# Minibinder edits against an Amycolatopsis recombinase domain protein

The target was a resolvase/invertase-type recombinase catalytic domain-containing protein from Amycolatopsis.

Target sequence: MTEMTWLYNPAERGQSAEAWAIYRELFTKGITAAYIDLNDIGWNGDRQLSLRNFAALWRTYAAAGARHLVVFGGAADGEVAREYAALVPDAVLTVRRV

Starting binder sequence: MKLEDFVPLVDEDGVAVIIFNGKMLNILLDEDKDEYVVITYDIDGNKTIKDYKKEDFDIDEYLD

Co-folded model of the target and the binder:
Amino acid sequence: MTEMTWLYNPAERGQSAEAWAIYRELFTKGITAAYIDLNDIGWNGDRQLSLRNFAALWRTYAAAGARHLVVFGGAADGEVAREYAALVPDAVLTVRRV
Amino acid sequence: MKLEDFVPLVDEDGVAVIIFNGKMLNILLDEDKDEYVVITYDIDGNKTIKDYKKEDFDIDEYLD
Repeated sequence: MTEMTWLYNPAERGQSAEAWAIYRELFTKGITAAYIDLNDIGWNGDRQLSLRNFAALWRTYAAAGARHLVVFGGAADGEVAREYAALVPDAVLTVRRV
Repeated sequence: MKLEDFVPLVDEDGVAVIIFNGKMLNILLDEDKDEYVVITYDIDGNKTIKDYKKEDFDIDEYLD
């Protein structure tokens, strides 16, 4: 079971301090977790590239023992979040607006 | 030390993840340019993104 937290901001502000703070709390507790910002992985607006990079990053984190995933989705809400969650085996998705 | 010496890569995509000294690196392959895209976060969450030719990327610089 993988806990996936998707944070988004409709105003499309750059980095989300809340998403990083959630990741850092997991790190501080010694919990292996992934942090992925969707703004970084799909250059030229390429959603298929973004999905491919996301899956590859998660597989790498999962191979390292991660069972927690924090995603900053930019302005992308829960409909997009579900598309990405399908790439994460046994994901339990929580979507939060920040 | 080269990236491929450091971790078992996901070879189809050339992706690596490194976490050390409170820093995090997400490393992706831009297949069109045949370059690494290196996304680095410091402990405060400040992000840097830089593209490297594979011969120019030295993981040892990030391990310090």

All structures and outcomes below are predictions from a structural model, plausible but untested by experiment.

## N26V, D30W, E31D

Binder Asn26, in strand 2, hydrogen-bonded to the target's Tyr35 backbone and to Tyr61. Further along the binder, Asp30 rested on target Trp43, and loop residue Glu31 formed a salt bridge with target Arg52. The mutant was predicted to bind worse, so the starting design remained the parent. All those interactions disappeared, and the new Trp30 lay against target Leu49. Valine's side chain cannot hydrogen-bond, which may explain part of the loss.

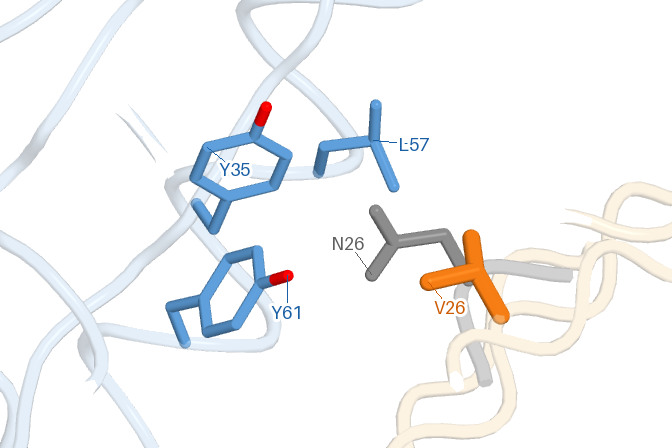
N26V, with the old side chain in gray, the new in orange, and target Tyr35, Leu57 and Tyr61 in blue. Each close-up shows one of several predicted models, with close polar atoms joined by dashes; only those that persist from model to model count as bonds in the text.

## I19S, N26H, K50R

Binder Ile19, in strand 1, lay against target Phe27, Asn26 bridged target Tyr35 and Tyr61, and Lys50 in strand 4 had no lasting partner. These edits were predicted to strengthen binding and were kept. His26 preserved both hydrogen bonds, Ser19 only grazed target Tyr23 and Phe27, and Arg50 stayed unengaged. Histidine's polar ring seemed to suit the site, although no edit could be credited alone.

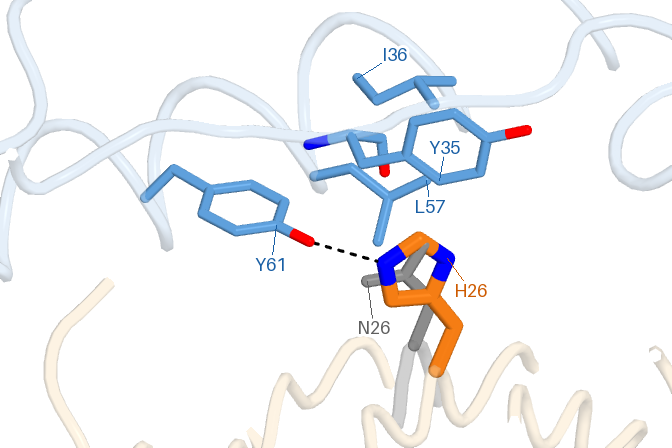
N26H beside target Tyr35, Ile36, Leu57 and Tyr61.

## M1W, V17N, Y41V, K47N

The binder's terminal Met1 brushed target Phe27, and Val17 in strand 1 sat on target Thr60 and Tyr61. Tyr41, in strand 3, met target Trp20 and Tyr35 and hydrogen-bonded to Asp40, while binder Lys47 paired with target Asp37 and Asp40. This mutant was inferior by the score and was dropped. It docked differently, with Trp1 on target Thr60 and Ala64 and Asn17 on target Asp40. Val41 and Asn47 held nothing, suggesting that an anchor had been removed.

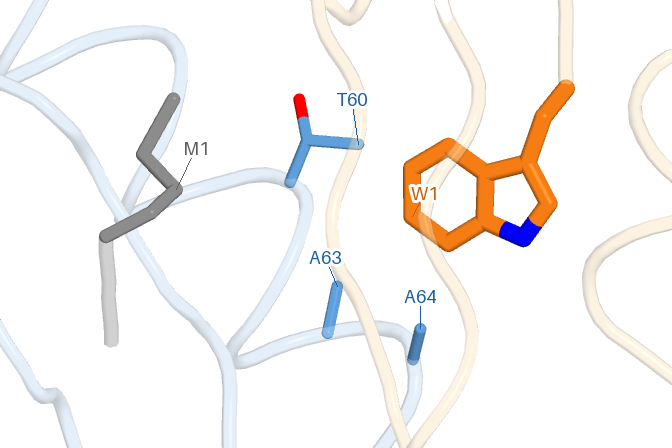
M1W near target Thr60, Ala63 and Ala64, with the old binder overlaid on the new pose.

## V15A, M24A, I43L

In the binder's loops, Val15 contacted target Ala56 and Leu57, and the Ile43 backbone hydrogen-bonded to target Trp20. Met24, in strand 2, lay against target Tyr23 and Tyr61. The edits were predicted to weaken binding and were discarded. The binder shifted: Ala15 lost contact, Ala24 met target Trp20, and Leu43 reached target Arg24 and Phe27. Trimming two hydrophobic side chains may have loosened the original fit.

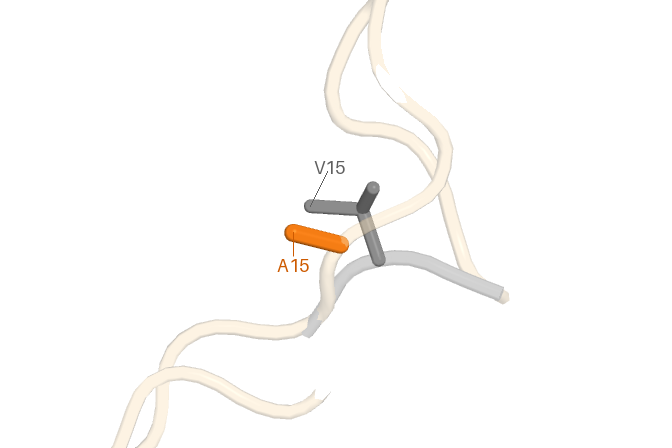
V15A, with the old binder overlaid on the new pose and no target residue close enough to draw.

## Y41T, D42R, I43N

All three binder residues bordered target Trp20: Tyr41 through packing, Asp42 only lightly, and Ile43 through its backbone hydrogen bond. The mutant was predicted to bind worse, and the parent stood. In a different pose, Thr41 merely skimmed target Trp20 and Arg42 skimmed target Arg24, while Asn43 engaged target Arg24 and Phe27. Like valine before it, threonine was probably too short to replace Tyr41.

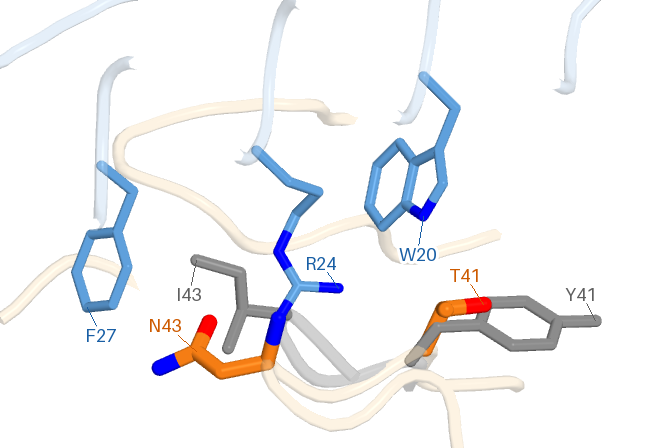
Y41T and I43N near target Trp20, Arg24 and Phe27, with the old binder overlaid on the new pose.

## G45L

Binder Gly45, in strand 4, made only glancing contact with target Trp20. Replacing it was predicted to weaken binding, so glycine stayed. Leu45 added packing against target Gln15 and Trp20, which did not explain the result. The backbone here may have needed glycine's conformational freedom.

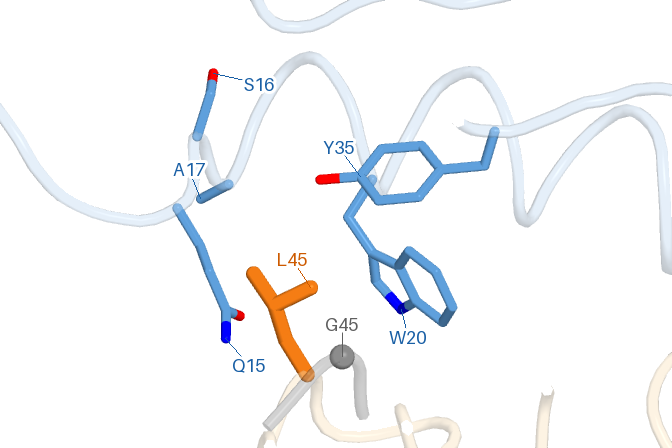
G45L among target Gln15, Ser16, Ala17, Trp20 and Tyr35.

## H26Y, I43L

Binder His26 hydrogen-bonded to target Tyr35 and Tyr61 and leaned on Leu57, while the binder's Ile43 backbone bonded to target Trp20. This mutant was predicted to bind far worse and was rejected. It could not be placed reliably, so its contacts were unknown. Tyrosine may have been too large for the histidine site, though I43L could also have contributed.

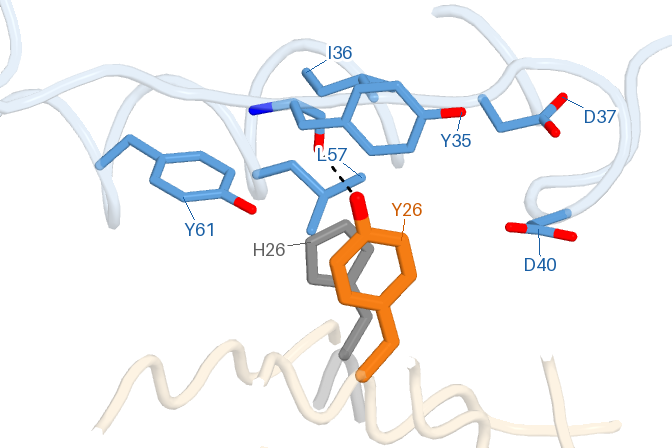
H26Y with target Tyr35, Ile36, Asp37, Asp40, Leu57 and Tyr61.

## V37H

Binder Val37, in strand 3, rested against target Trp43. Predicted binding was about the same with histidine, and the parent was retained. His37 kept that contact and added a hydrogen bond to the backbone of target Asp40. The cost of taking a polar ring out of water may have offset the new bond.

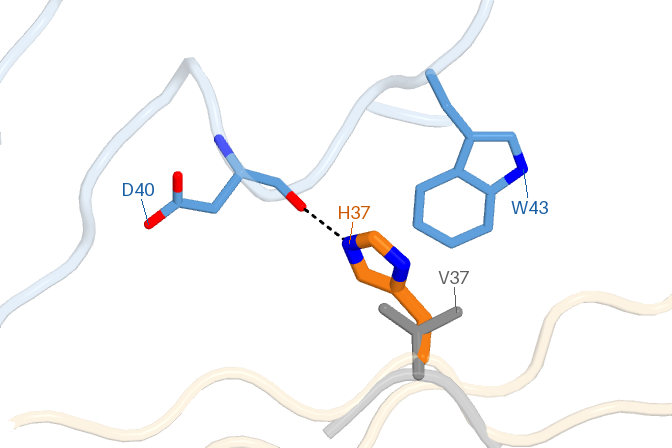
V37H beside target Asp40 and Trp43.

## T40A

Binder Thr40, also in strand 3, had no consistent contact with the target. The mutant was superior by the score and became the parent. Ala40 was equally uninvolved, although binder Ile49 now settled against target Asp40. Any benefit was presumably indirect.

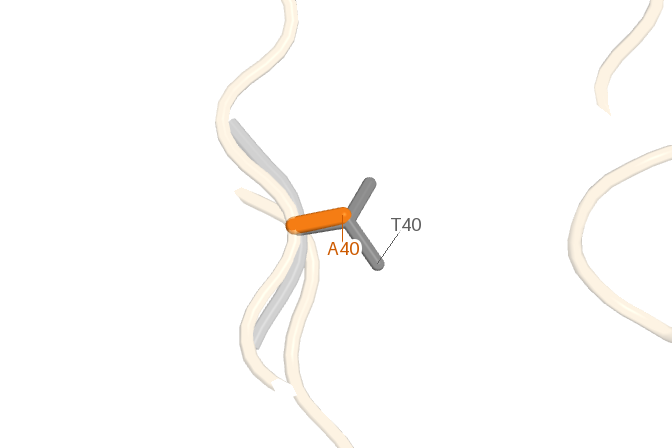
T40A, with no target residue near enough to draw.

## V17A, M24T, Y41R

Binder Val17 sat on target Thr60 and Tyr61, and Met24 on target Trp20, Tyr23 and Tyr61. Tyr41 combined aromatic packing with its hydrogen bond to target Asp40. The mutant was predicted to bind better, and all three edits were carried forward.

Ala17 kept both partners, while Thr24 retained target Trp20 and Tyr23. Arg41 still lay against target Trp20 and Tyr35 but now formed salt bridges with Asp37 and Asp40, as binder Lys47 gave up its bridge to Asp37. A long side chain with a positive tip plausibly suited this aromatic and acidic patch, though Y41R was never tested alone.

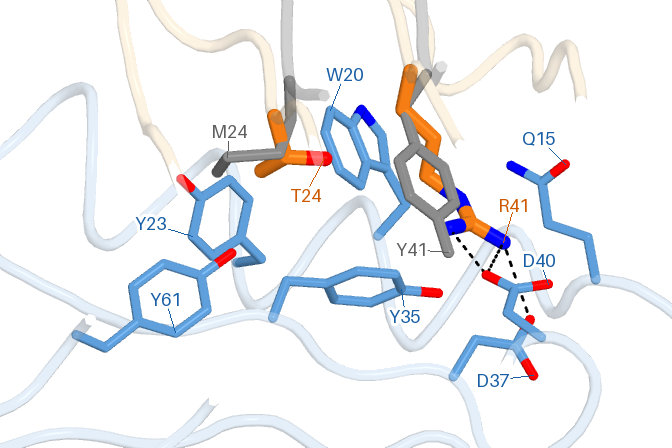
Y41R and M24T with target residues including Trp20, Tyr23, Tyr35, Asp37 and Asp40.

## I43V

Binder Ile43 touched target Arg24 and hydrogen-bonded to target Trp20. The mutant was roughly level with the parent by the score and was not adopted. Val43 lost the packing but kept the backbone bond, suggesting that the extra methyl group mattered little.

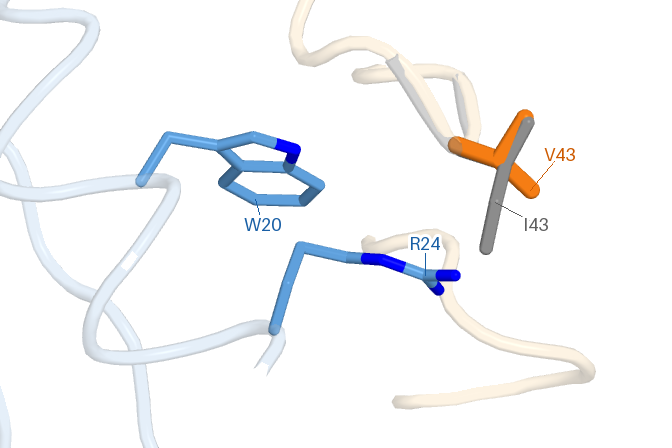
I43V next to target Trp20 and Arg24.

## V15P, N21G

Both edits fell in binder loops, where Val15 contacted target Ala56 and Leu57 and Asn21 grazed target Phe27. The mutant was predicted to bind about equally well, leaving the parent in place. Pro15 and Gly21 had the same neighbours as before, and binder Ala17 traded packing on target Thr60 for a backbone hydrogen bond. Proline's ring apparently served as an adequate substitute for valine.

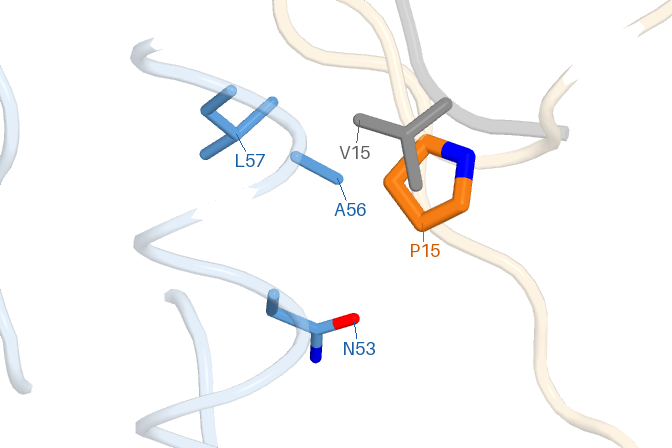
V15P beside target Asn53, Ala56 and Leu57.

## L9M, A16E, L28A, D44E

Binder Leu28, in strand 2, nestled among target Ile41, Trp43, Asn53 and Leu57. The binder's Leu9 in the helix, Ala16 in strand 1 and Asp44 in a loop had only marginal contacts. These edits were predicted to weaken binding greatly and were dropped. The pose changed, leaving Met9, Ala28 and Glu44 without partners. Glu16 made a backbone hydrogen bond with target Asp40, but this brought like charges together. Losing the leucine anchor was a likely cause, though not an isolated one.

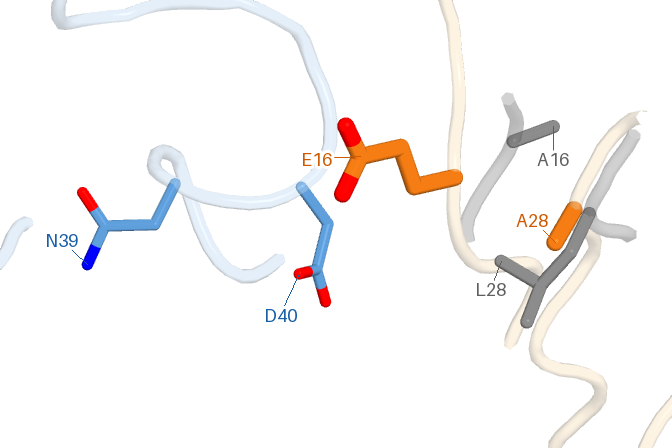
L28A and A16E with target Asn39 and Asp40, the old binder overlaid on the new pose.

## V15P, S19A

Binder Val15 still lay on target Ala56 and Leu57, and Ser19 by now hydrogen-bonded to target Tyr23. The mutant was predicted to bind better and replaced the parent. Pro15 met target Asn53 and Ala56, while Ala19 lost the bond and only brushed target Tyr23 and Tyr61. The backbone of binder Ala17 again bonded to target Thr60. Since V15P had made little difference alongside N21G, S19A or the pairing may have helped, perhaps by removing a hydroxyl from aromatic surroundings.

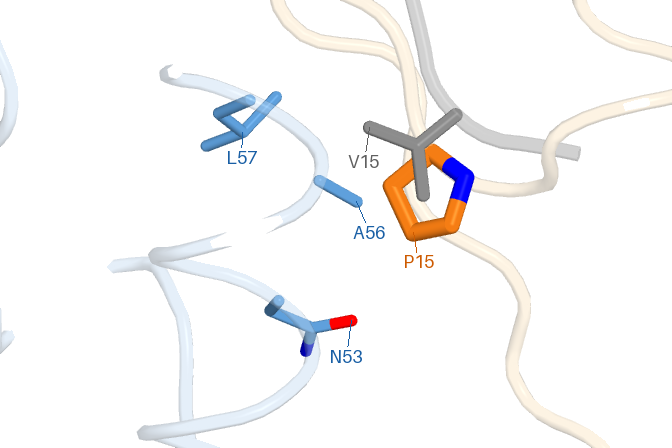
V15P with target Asn53, Ala56 and Leu57.

## G22N, K23I, I43R

Binder Gly22, in a loop, skimmed target Trp20, Tyr23 and Phe27, and binder Lys23, in strand 2, skimmed target Tyr23. Ile43 made backbone hydrogen bonds to target Trp20 and Arg24 and packed against the latter. The mutant was inferior by the score and was set aside. Arg43 kept only the Trp20 bond, Asn22 and Ile23 made no stable contact, and binder Thr24 lost its aromatic packing. Replacing glycine may have distorted the turn.

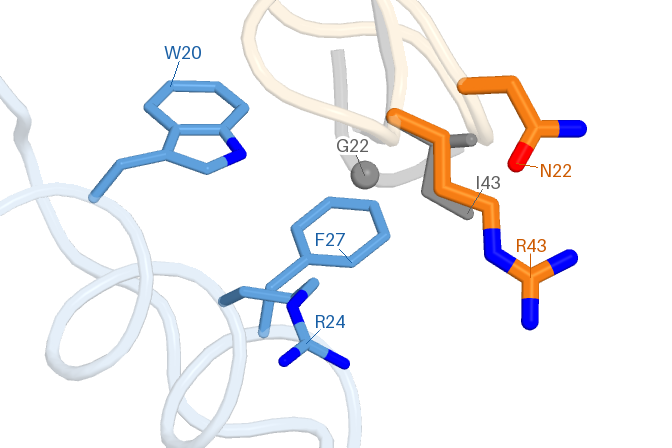
I43R and G22N near target Trp20, Arg24 and Phe27.

## D11E, G14I, N21G, L29Y

Binder Asp11 in the helix and Gly14 in a loop had no regular target partners. Asn21 grazed target Phe27, and Leu29 in strand 2 grazed target Trp43. Together the edits were predicted to strengthen binding, and they were kept. The new residues were no more engaged than the old. Elsewhere, binder Met1 and Val37 gained packing on target Thr60 and Trp43 respectively, while Pro15 left target Asn53. The contacts offered no clear explanation.

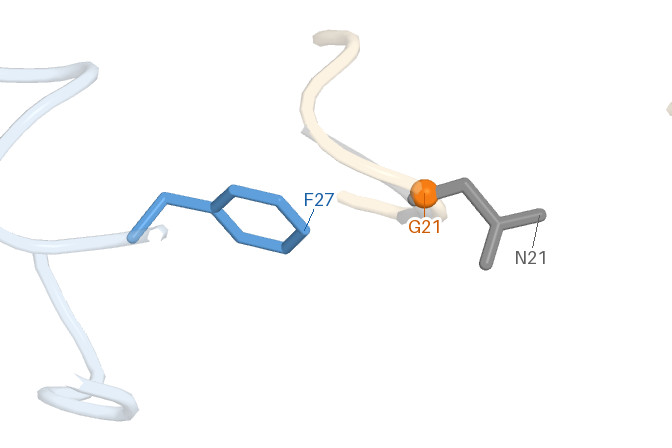
N21G near target Phe27.

## The final design and what the target favored

That last mutant was the best overall. It had a confidently modelled interface and was predicted to bind far better than the starting design.

Final binder sequence: MKLEDFVPLVEEDIPAAIAFGGKTLHILYDEDKDEYVVIARDIDGNKTIRDYKKEDFDIDEYLD

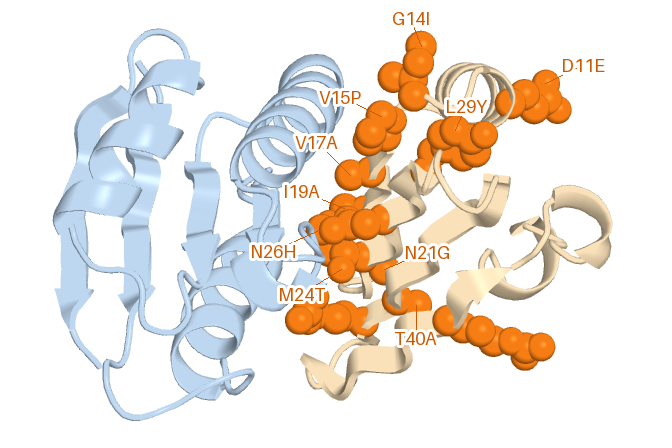
The final complex, with the target in pale blue, the binder in pale orange and side chains that differ from the start as orange spheres.

The predictions favored three main anchors on the binder's sheet, although the evidence came from combined edits. Position 26 suited a compact hydrogen-bonding side chain, such as histidine, between the target's Tyr35 backbone and Tyr61. Position 28 suited a hydrophobic leucine against target Ile41, Trp43 and Leu57. Position 41 suited arginine, lying along target Trp20 and Tyr35 and reaching Asp37 and Asp40, with support from binder Lys47.

Around these, the preferred binder had small residues (Pro15, Ala17, Ala19, Thr24 and, away from the target, Ala40), and either isoleucine or valine supplied the backbone bond at position 43. The predictions disfavored mutants that shortened binder positions 28 or 41, put valine or tyrosine at 26, or replaced Gly22 or Gly45. Extra contacts alone did not ensure better predicted binding, and every mutant that moved the binder out of its pose fared worse.